User: The target is an Actinomycetes protein of the polyketide cyclase / dehydrase and lipid transport family, and the design is a 73-residue minibinder.

Target: MQVTSQKTVAVPIETVWDALSDHFGIGRWAPGLTVTMDKVGTTDPNGVGAIRRIASAGPGPDIVEEVVTSEPPHVLAYKALSGVPFPGYSGEVRLSEAGAGTQISYTLTSSARSPLVKAPLAAICQVLMRMLARAATKQN

Starting design: SEVARVKAQFAFAQRVFQALLDYLEKHDGGSDAYDELAGDIRQIAHDFTKLYRRLLRRARRRARRNGLPDDDN

This is the structural model for those sequences.
């Protein structure tokens, strides 16, 4: 199953890409989360092969995700390795120029088949897209 | 059982919606942009409850036809 959330921001694409691809900057998106890198990317430290570990201040498993696509400034995709309660969880963010601004298209994918699982996935997708949009706007 | 699975999936989804709403209230309560986002999440949860009721009713009917428990336990 897939869910997609879209928003256009009045921010240049390179600024949105910087907010998206700076894995240490996730604390600016989502206060209360911390990120460490279990592995840096082969060519770009933030690119393909990078593995980020996201921990909250509270109890619970770390979320561990691997970057599988990095095509600056347009596409970043990642998959969950652990800590995410959705089977086959992956994310893809596509950026495209919209005049002087940027369209953000945030897609989450899960191998779950129940429509009762799709709704919480959609809610998470909306939050992630809006947090990225806000972070990019504050950096501009 | 199917009934138990449907109930477990509903409980999981409600925890996700509530966790998202609690996070937004704590970190961005009162922002126009985050009020709109919280409203979108509440609308998703509302439509989701209608779907849950239909799927639960179907699961209970199938359990009765097969001689299985169809009540909350």
């Amino acid at each position: 199953m897939q869910v997609t959330s879209q928003k256009t921001v009045a921010v240049p694409i390179e600024t949105v890409w910087d907010a998206l691809s700076d894995h240490f900057g996730i604390g600016r998106w989502a206060p209360g989360l911390t990120v460490t890198m279990d592995k840096v990317g082969t060519t770009d430290p933030n690119g393909v092969g990078a593995i980020r570990r996201i921990a909250s201040a509270g109890p619970g498993p770390d979320i561990v995700e691997e970057v599988v696509t990095s095509e600056p400034p347009h596409v970043l995709a990642y998959k969950a390795l652990s800590g995410v309660p959705f089977p086959g969880y992956s994310g893809e963010v596509r950026l495209s120029e919209a005049g002087a601004g940027t369209q953000i298209s945030y897609t989450l994918t899960s191998s779950a088949r129940s429509p009762l699982v799709k709704a919480p996935l959609a809610a998470i997708c909306q939050v992630l897209m809006r947090m990225l949009a806000r972070a990019a706007t504050k950096q501009n | 059982s199917e009934v138990a699975r449907v109930k477990a999936q509903f409980a999981f989804a409600q925890r996700v919606f509530q966790a998202l709403l609690d996070y937004l209230e704590k970190h961005d309560g009162g922002s126009d942009a985050y009020d709109e986002l919280a409203g979108d999440i509440r609308q998703i949860a509302h439509d989701f409850t209608k779907l849950y009721r239909r799927l639960l009713r179907r699961a209970r009917r199938r359990a009765r036809r097969n001689g299985l428990p169809d009540d909350d336990n």

How does the design sit?

Model: Every structure and outcome here is computed, not measured. Two binder helices lie along a largely nonpolar helical stretch of the target, from P115 to R134. The first contributes A13, V16, F17 and L20, and reaches target loops with F12 and Y23. The second adds more hydrophobic side chains, while its E36 and D40 form salt bridges with target R130.

User: Call the best design so far the template, and build each step on it. Would the substitution L37M tighten or loosen the grip?

Model: Tighten it, the predictions say. On the second helix, leucine touches target Q126, V127 and R130. Methionine trades Q126 for M131, and binder F12 gains target P120. A longer, flexible side chain may fit this patch better. L37M enters the template.

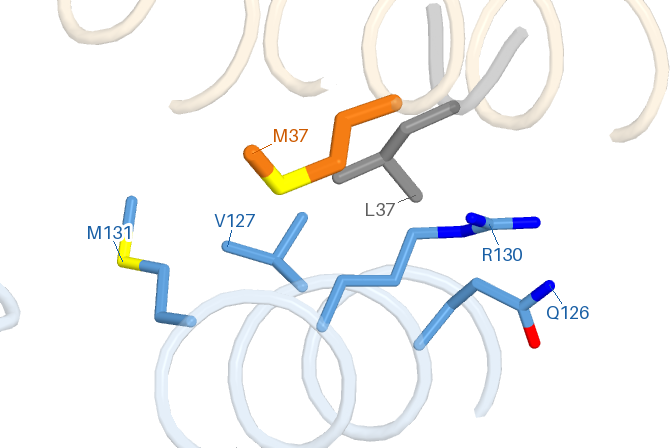
L37M beside target Q126, V127, R130 and M131, with the old side chain gray, the new orange and target residues blue. Dashes in these pictures mark polar contacts in a single prediction; the text follows the consensus of the predictions, so the two can differ.

User: Does L20K improve complementarity at the interface?

Model: No, predicted binding worsens greatly. L20, on the first helix, rests against target A123, I124 and V127. With lysine the binder cannot be placed reliably, probably because burying a charge there is costly.

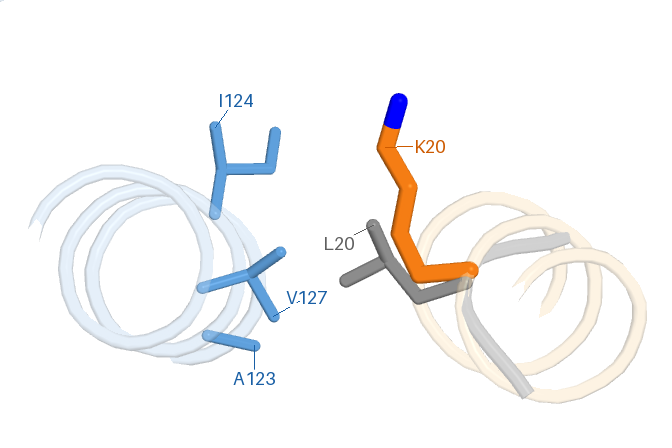
L20K laid onto the earlier pose, beside target A123, I124 and V127.

User: Does D40E bring stronger binding than the template's?

Model: No, computed binding is about equal. Glutamate keeps the salt bridge to target R130 but loses aspartate's hydrogen bond to Q126, suggesting that the charge matters more.

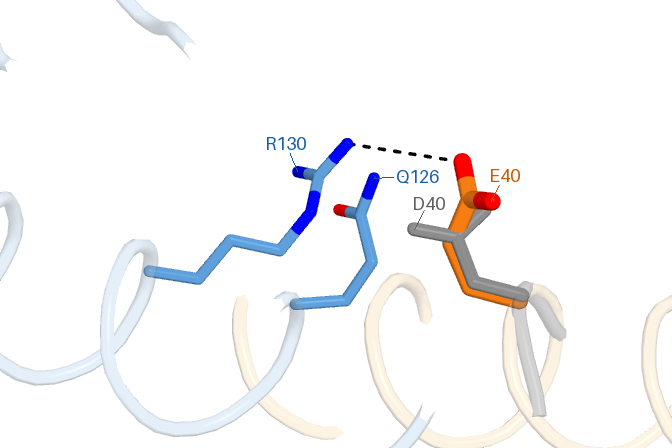
D40E with target Q126 and R130.

User: What does G39A do to the strength of the complex?

Model: Nothing notable is predicted. Alanine generally suits a helix better than glycine, but neither makes lasting contact with the target here.

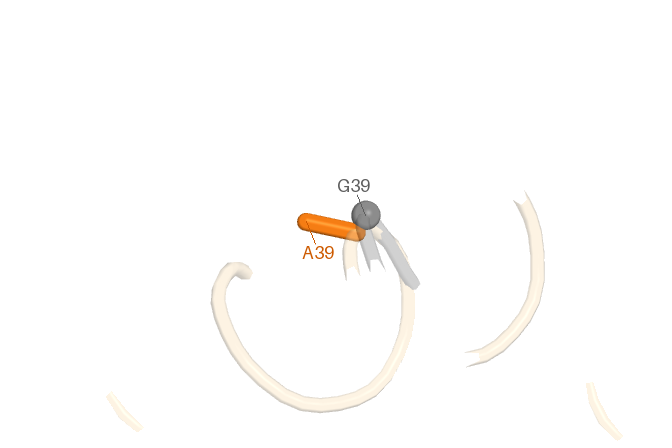
G39A, with no target residue close enough to draw.

User: Would A13L tighten or loosen the grip?

Model: Loosen it, as modelled. Alanine sits against target P120. Leucine also reaches I124, but the binder takes a different pose, so the original fit may lack room for it.

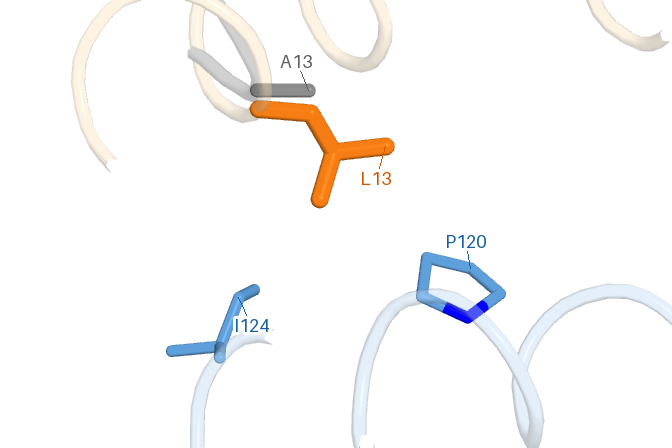
A13L near target P120 and I124, with the old binder laid onto the new pose.

User: Does I44L make the surfaces more complementary?

Model: No, expected binding is essentially unchanged. Isoleucine, on the second helix, meets target A119, A122 and A123. Leucine keeps only A123, and binder F12 loses target P120, so these contacts seem to allow some slack.

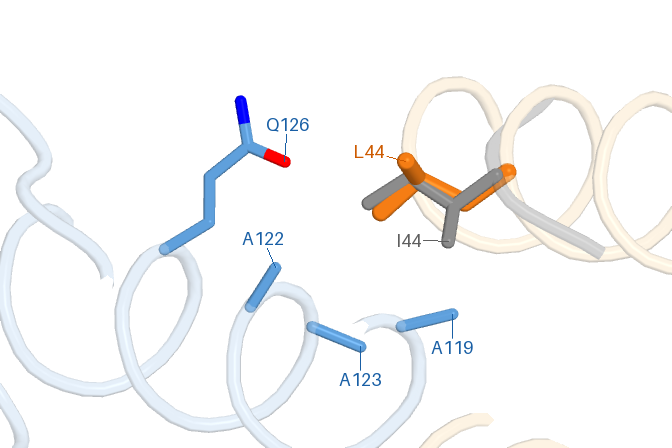
I44L with target A119, A122, A123 and Q126.

User: Does Y34T make for stronger binding?

Model: No, predicted binding weakens sharply. The tyrosine lies against target R134, which threonine hardly reaches. Binder M37 also loses target M131, and binder F12 loses target P120. A broad ring alongside the arginine may steady this end of the second helix.

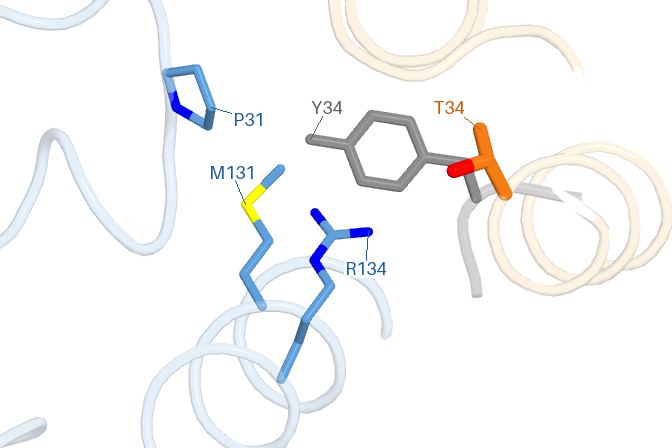
Y34T with target P31, M131 and R134.

User: What do E36V and F48I together do to the complex?

Model: They weaken it greatly in the prediction. Valine forfeits the salt bridge to target R130, and in a changed pose, residue 48 meets target A123 instead of L116 and A119. The lost charge pair may matter, but the two effects cannot be separated.

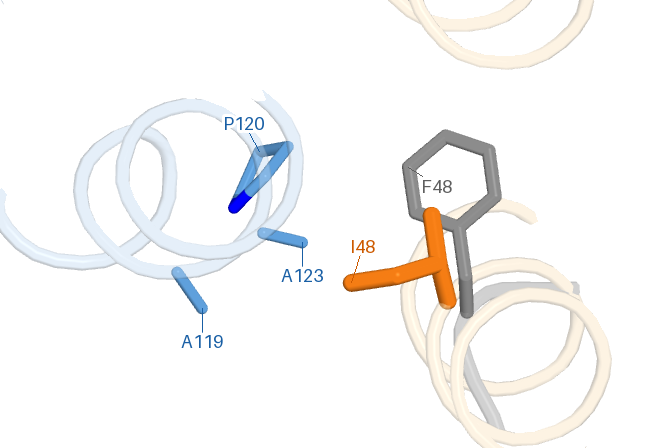
F48I near target A119, P120 and A123, with the old binder laid onto the new pose.

User: Would S31Y with D40L tighten or loosen the hold?

Model: A much looser hold is expected. The binder's loop residue S31 grazes target R134, whereas tyrosine finds no stable partner. Leucine at 40 touches target R130 but cannot form the salt bridge or the hydrogen bond to Q126, and the pose changes. Those polar losses are a plausible cause, though S31Y may contribute.

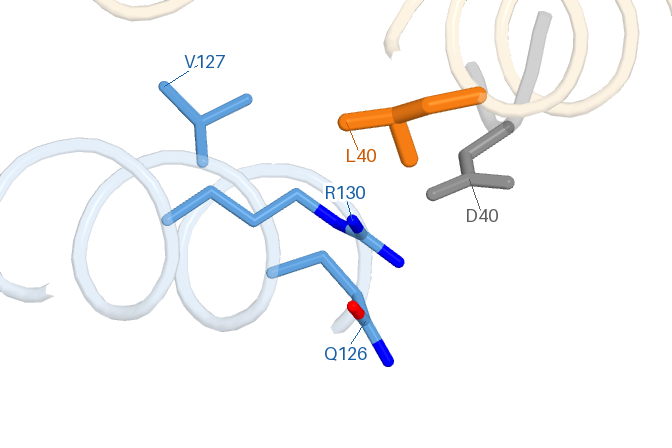
D40L with target Q126, V127 and R130.

User: Does pairing Q9L with D40L improve complementarity?

Model: No, modelled binding is far worse. Q9, on the first helix, hydrogen-bonds to target S114 and touches L116 and V117. Leucine side chains cannot replace the polar bonds at either position, which may be why no dependable pose emerges. Neither substitution can be blamed alone.

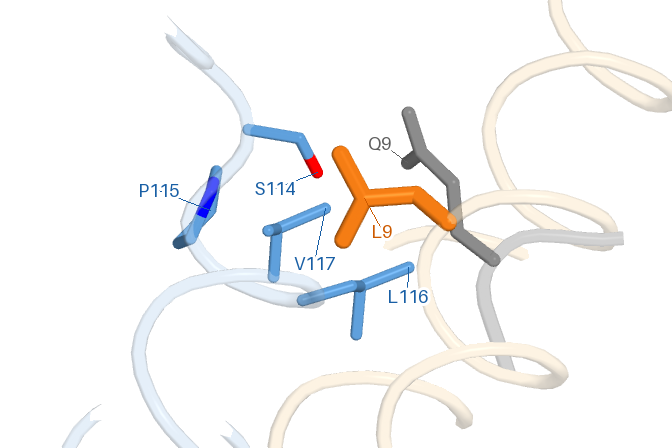
Q9L laid onto the earlier pose, beside target S114, P115, L116 and V117.

User: Do R54K and N66R yield stronger binding than the template's?

Model: No, predicted binding roughly matches it. Neither second-helix position engages the target steadily, before or after. Binder F12 loses target P120 at no evident cost.

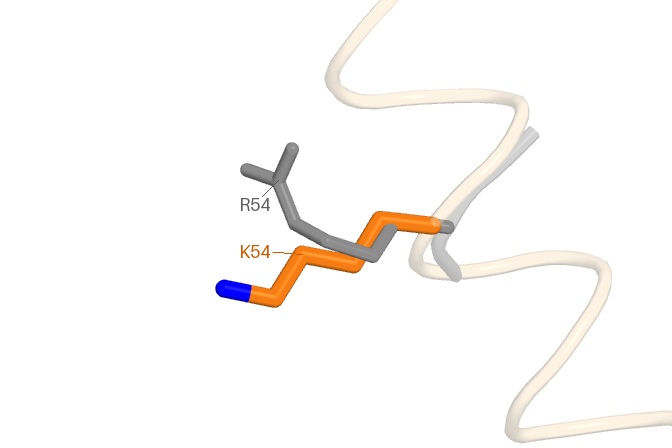
R54K, with no target residue near enough to show.

User: What do Q9D and I41V do to the strength of the complex?

Model: They are predicted to strengthen it. Aspartate keeps the hydrogen bond to target S114 and contact with L116, but drops V117. Isoleucine at 41 rests on target V127, while the smaller valine only brushes it and A123. Binder A33 gains target R134, and binder L20 loses target V127. These contacts don't clearly explain the gain or assign the credit. Both substitutions join L37M in the template.

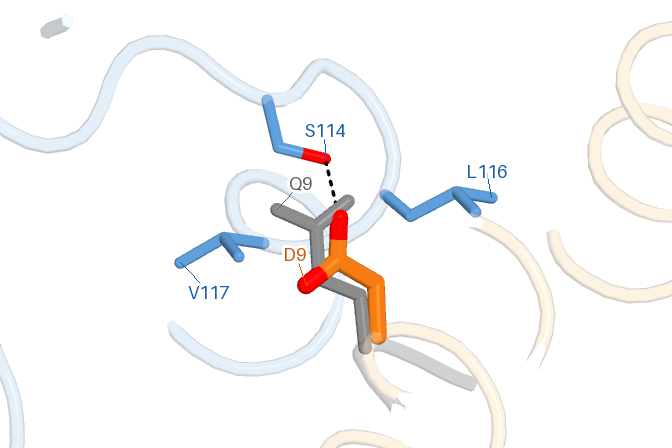
Q9D with target S114, L116 and V117.

User: Would K26R with D40E tighten or loosen the grip?

Model: Likely neither, by the predictions. Binder position 26 stays off the target. Glutamate again gives up target Q126 while preserving the salt bridge to R130, so either acid seems to serve.

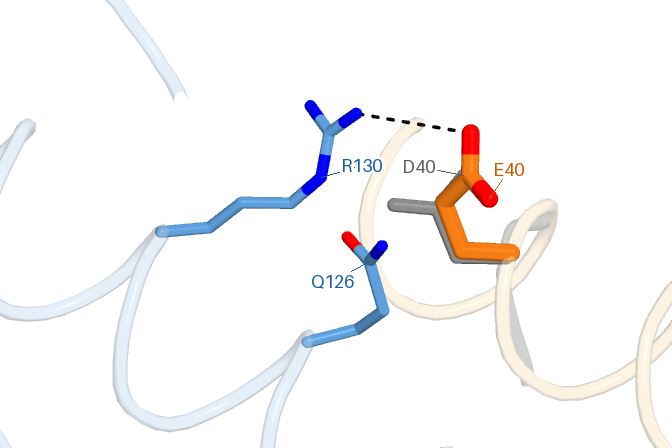
D40E beside target Q126 and R130.

User: Do A13V and M37V improve the fit?

Model: No, computed binding falls steeply. In the template, A13 meets target P120, and M37 spans target V127, R130 and M131. The variant has no trustworthy placement. Valine could crowd the first site, fall short at the second, or unsettle either helix by branching near the backbone.

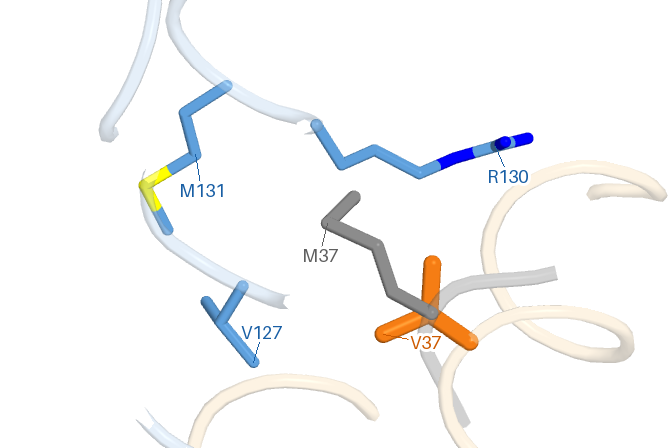
M37V with target V127, R130 and M131.

User: Does F48S bring about stronger binding?

Model: Yes, stronger binding is predicted. Phenylalanine, on the second helix, lies against target L116 and A119, which serine only skims. However, binder D9 and F12 now reach target V117, and binder F10 reaches target L116. Removing the bulky ring may let the first helix settle closer. F48S is carried forward.

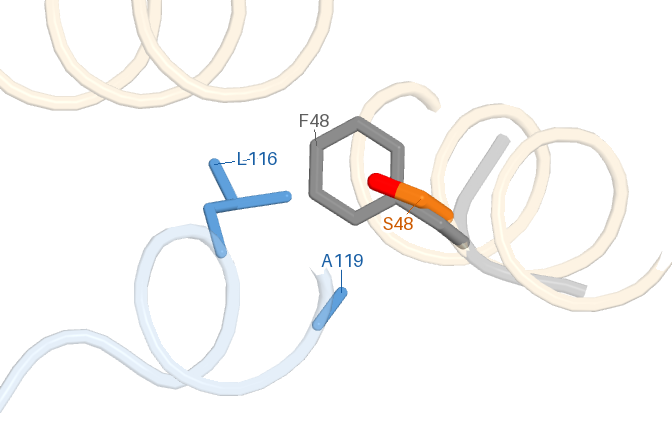
F48S with target L116 and A119.

User: What does L20M do to the complex?

Model: Nothing notable to its modelled strength. Methionine keeps target A123 and I124 and adds V127, while binder F12 loses target P120. Unlike lysine, it preserves the nonpolar character this patch appears to need.

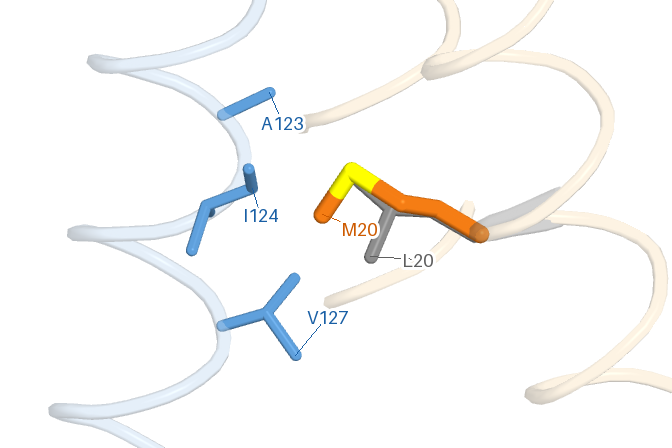
L20M with target A123, I124 and V127.

User: Would F10H tighten or loosen the hold?

Model: Neither is expected. Phenylalanine leans on target L116, and the more polar histidine scarcely meets it, so this first-helix contact probably contributes little alone.

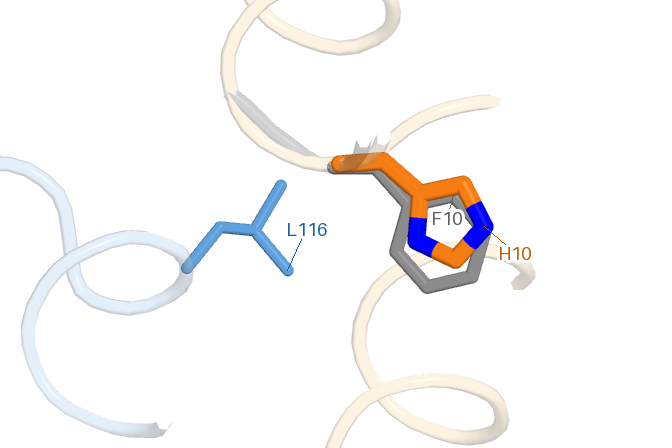
F10H with target L116.

User: Do D9H and Y34D improve complementarity?

Model: No, predicted binding is much worse. Histidine loses the hydrogen bond to target S114 and lies against P85, F86, V117 and P120. Aspartate at 34 replaces the ring contact with salt bridges to target R134 and K138. The pose shifts, bringing binder E2 and V6 onto the target while binder F10 and F12 lose contacts. The new bridges apparently don't compensate, though either substitution could be responsible.

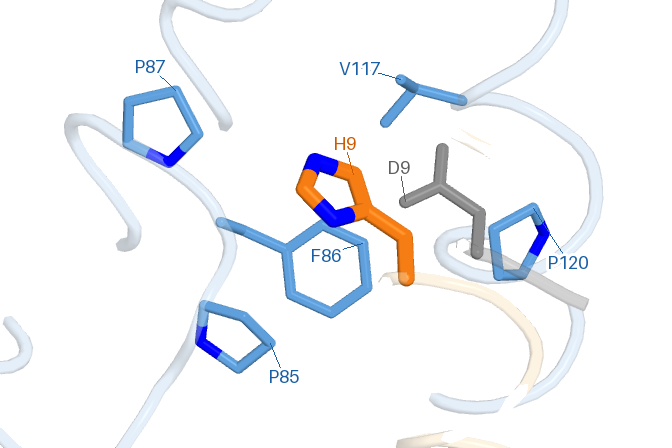
D9H near target P85, F86, P87, V117 and P120, with the old binder laid onto the new pose.

User: Do L20F and Y23G give stronger binding than the template's?

Model: No, computed binding weakens. Phenylalanine keeps target I124 and swaps A123 for V127, while binder F12 loses target P120. Glycine removes tyrosine's hydrogen bond to the backbone of target P31 and its contacts with P31 and M131. That loss is a plausible cause, but the larger ring at 20 may share the blame.

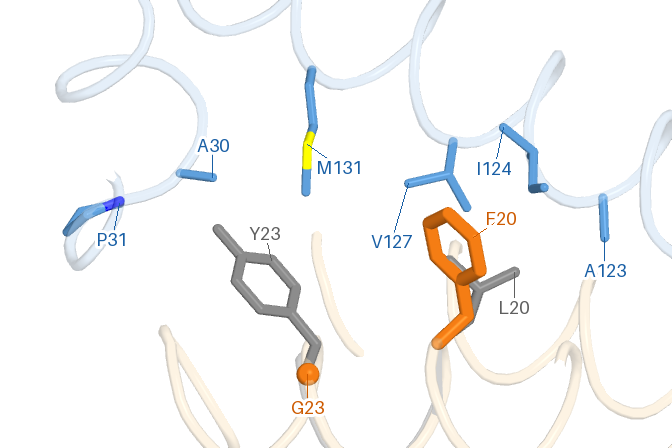
L20F and Y23G with target A30, P31, A123, I124, V127 and M131.

User: Which design ranks best overall?

Model: The one carrying Q9D, L37M, I41V and F48S. It is predicted to bind far better than the start, with a confidently modelled interface.

Its sequence: SEVARVKADFAFAQRVFQALLDYLEKHDGGSDAYDEMAGDVRQIAHDSTKLYRRLLRRARRRARRNGLPDDDN

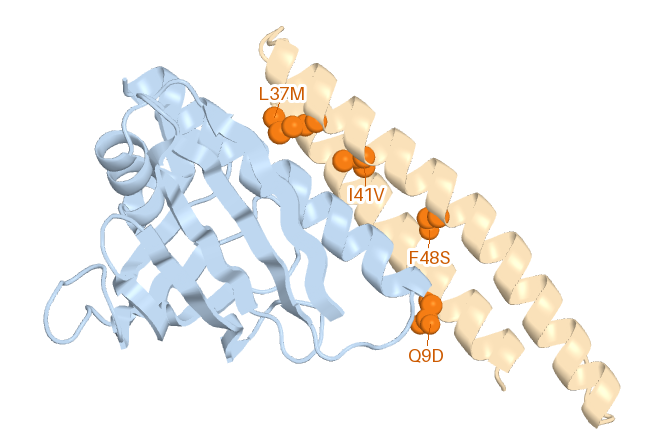
The whole final complex, with the target pale blue, the binder pale orange and side chains that differ from the start as orange spheres.

User: What does this target want from a binder?

Model: The predictions favor nonpolar cover for the target helix from L116 to M131. On the binder, that means a small alanine at 13, leucine or methionine at 20, and methionine at 37. Binder F12, V16, F17, L51, Y52 and L55 add to that face, though they are never varied. At 48, a small serine is favored over phenylalanine.

Around this core, the favored designs keep a hydrogen-bonding residue at 9 for target S114, acids at 36 and 40 for target R130, and tyrosines at 23 and 34 for target P31 and R134 respectively. The case for 9, 23, 36 and the charge at 40 rests on paired substitutions. Binder positions 10, 26, 39, 44, 54 and 66 tolerate the changes tried.

The predictions argue against a positive charge at 20, extra bulk at 13, loss of the ring at 34, and nonpolar replacements for the acids facing target R130.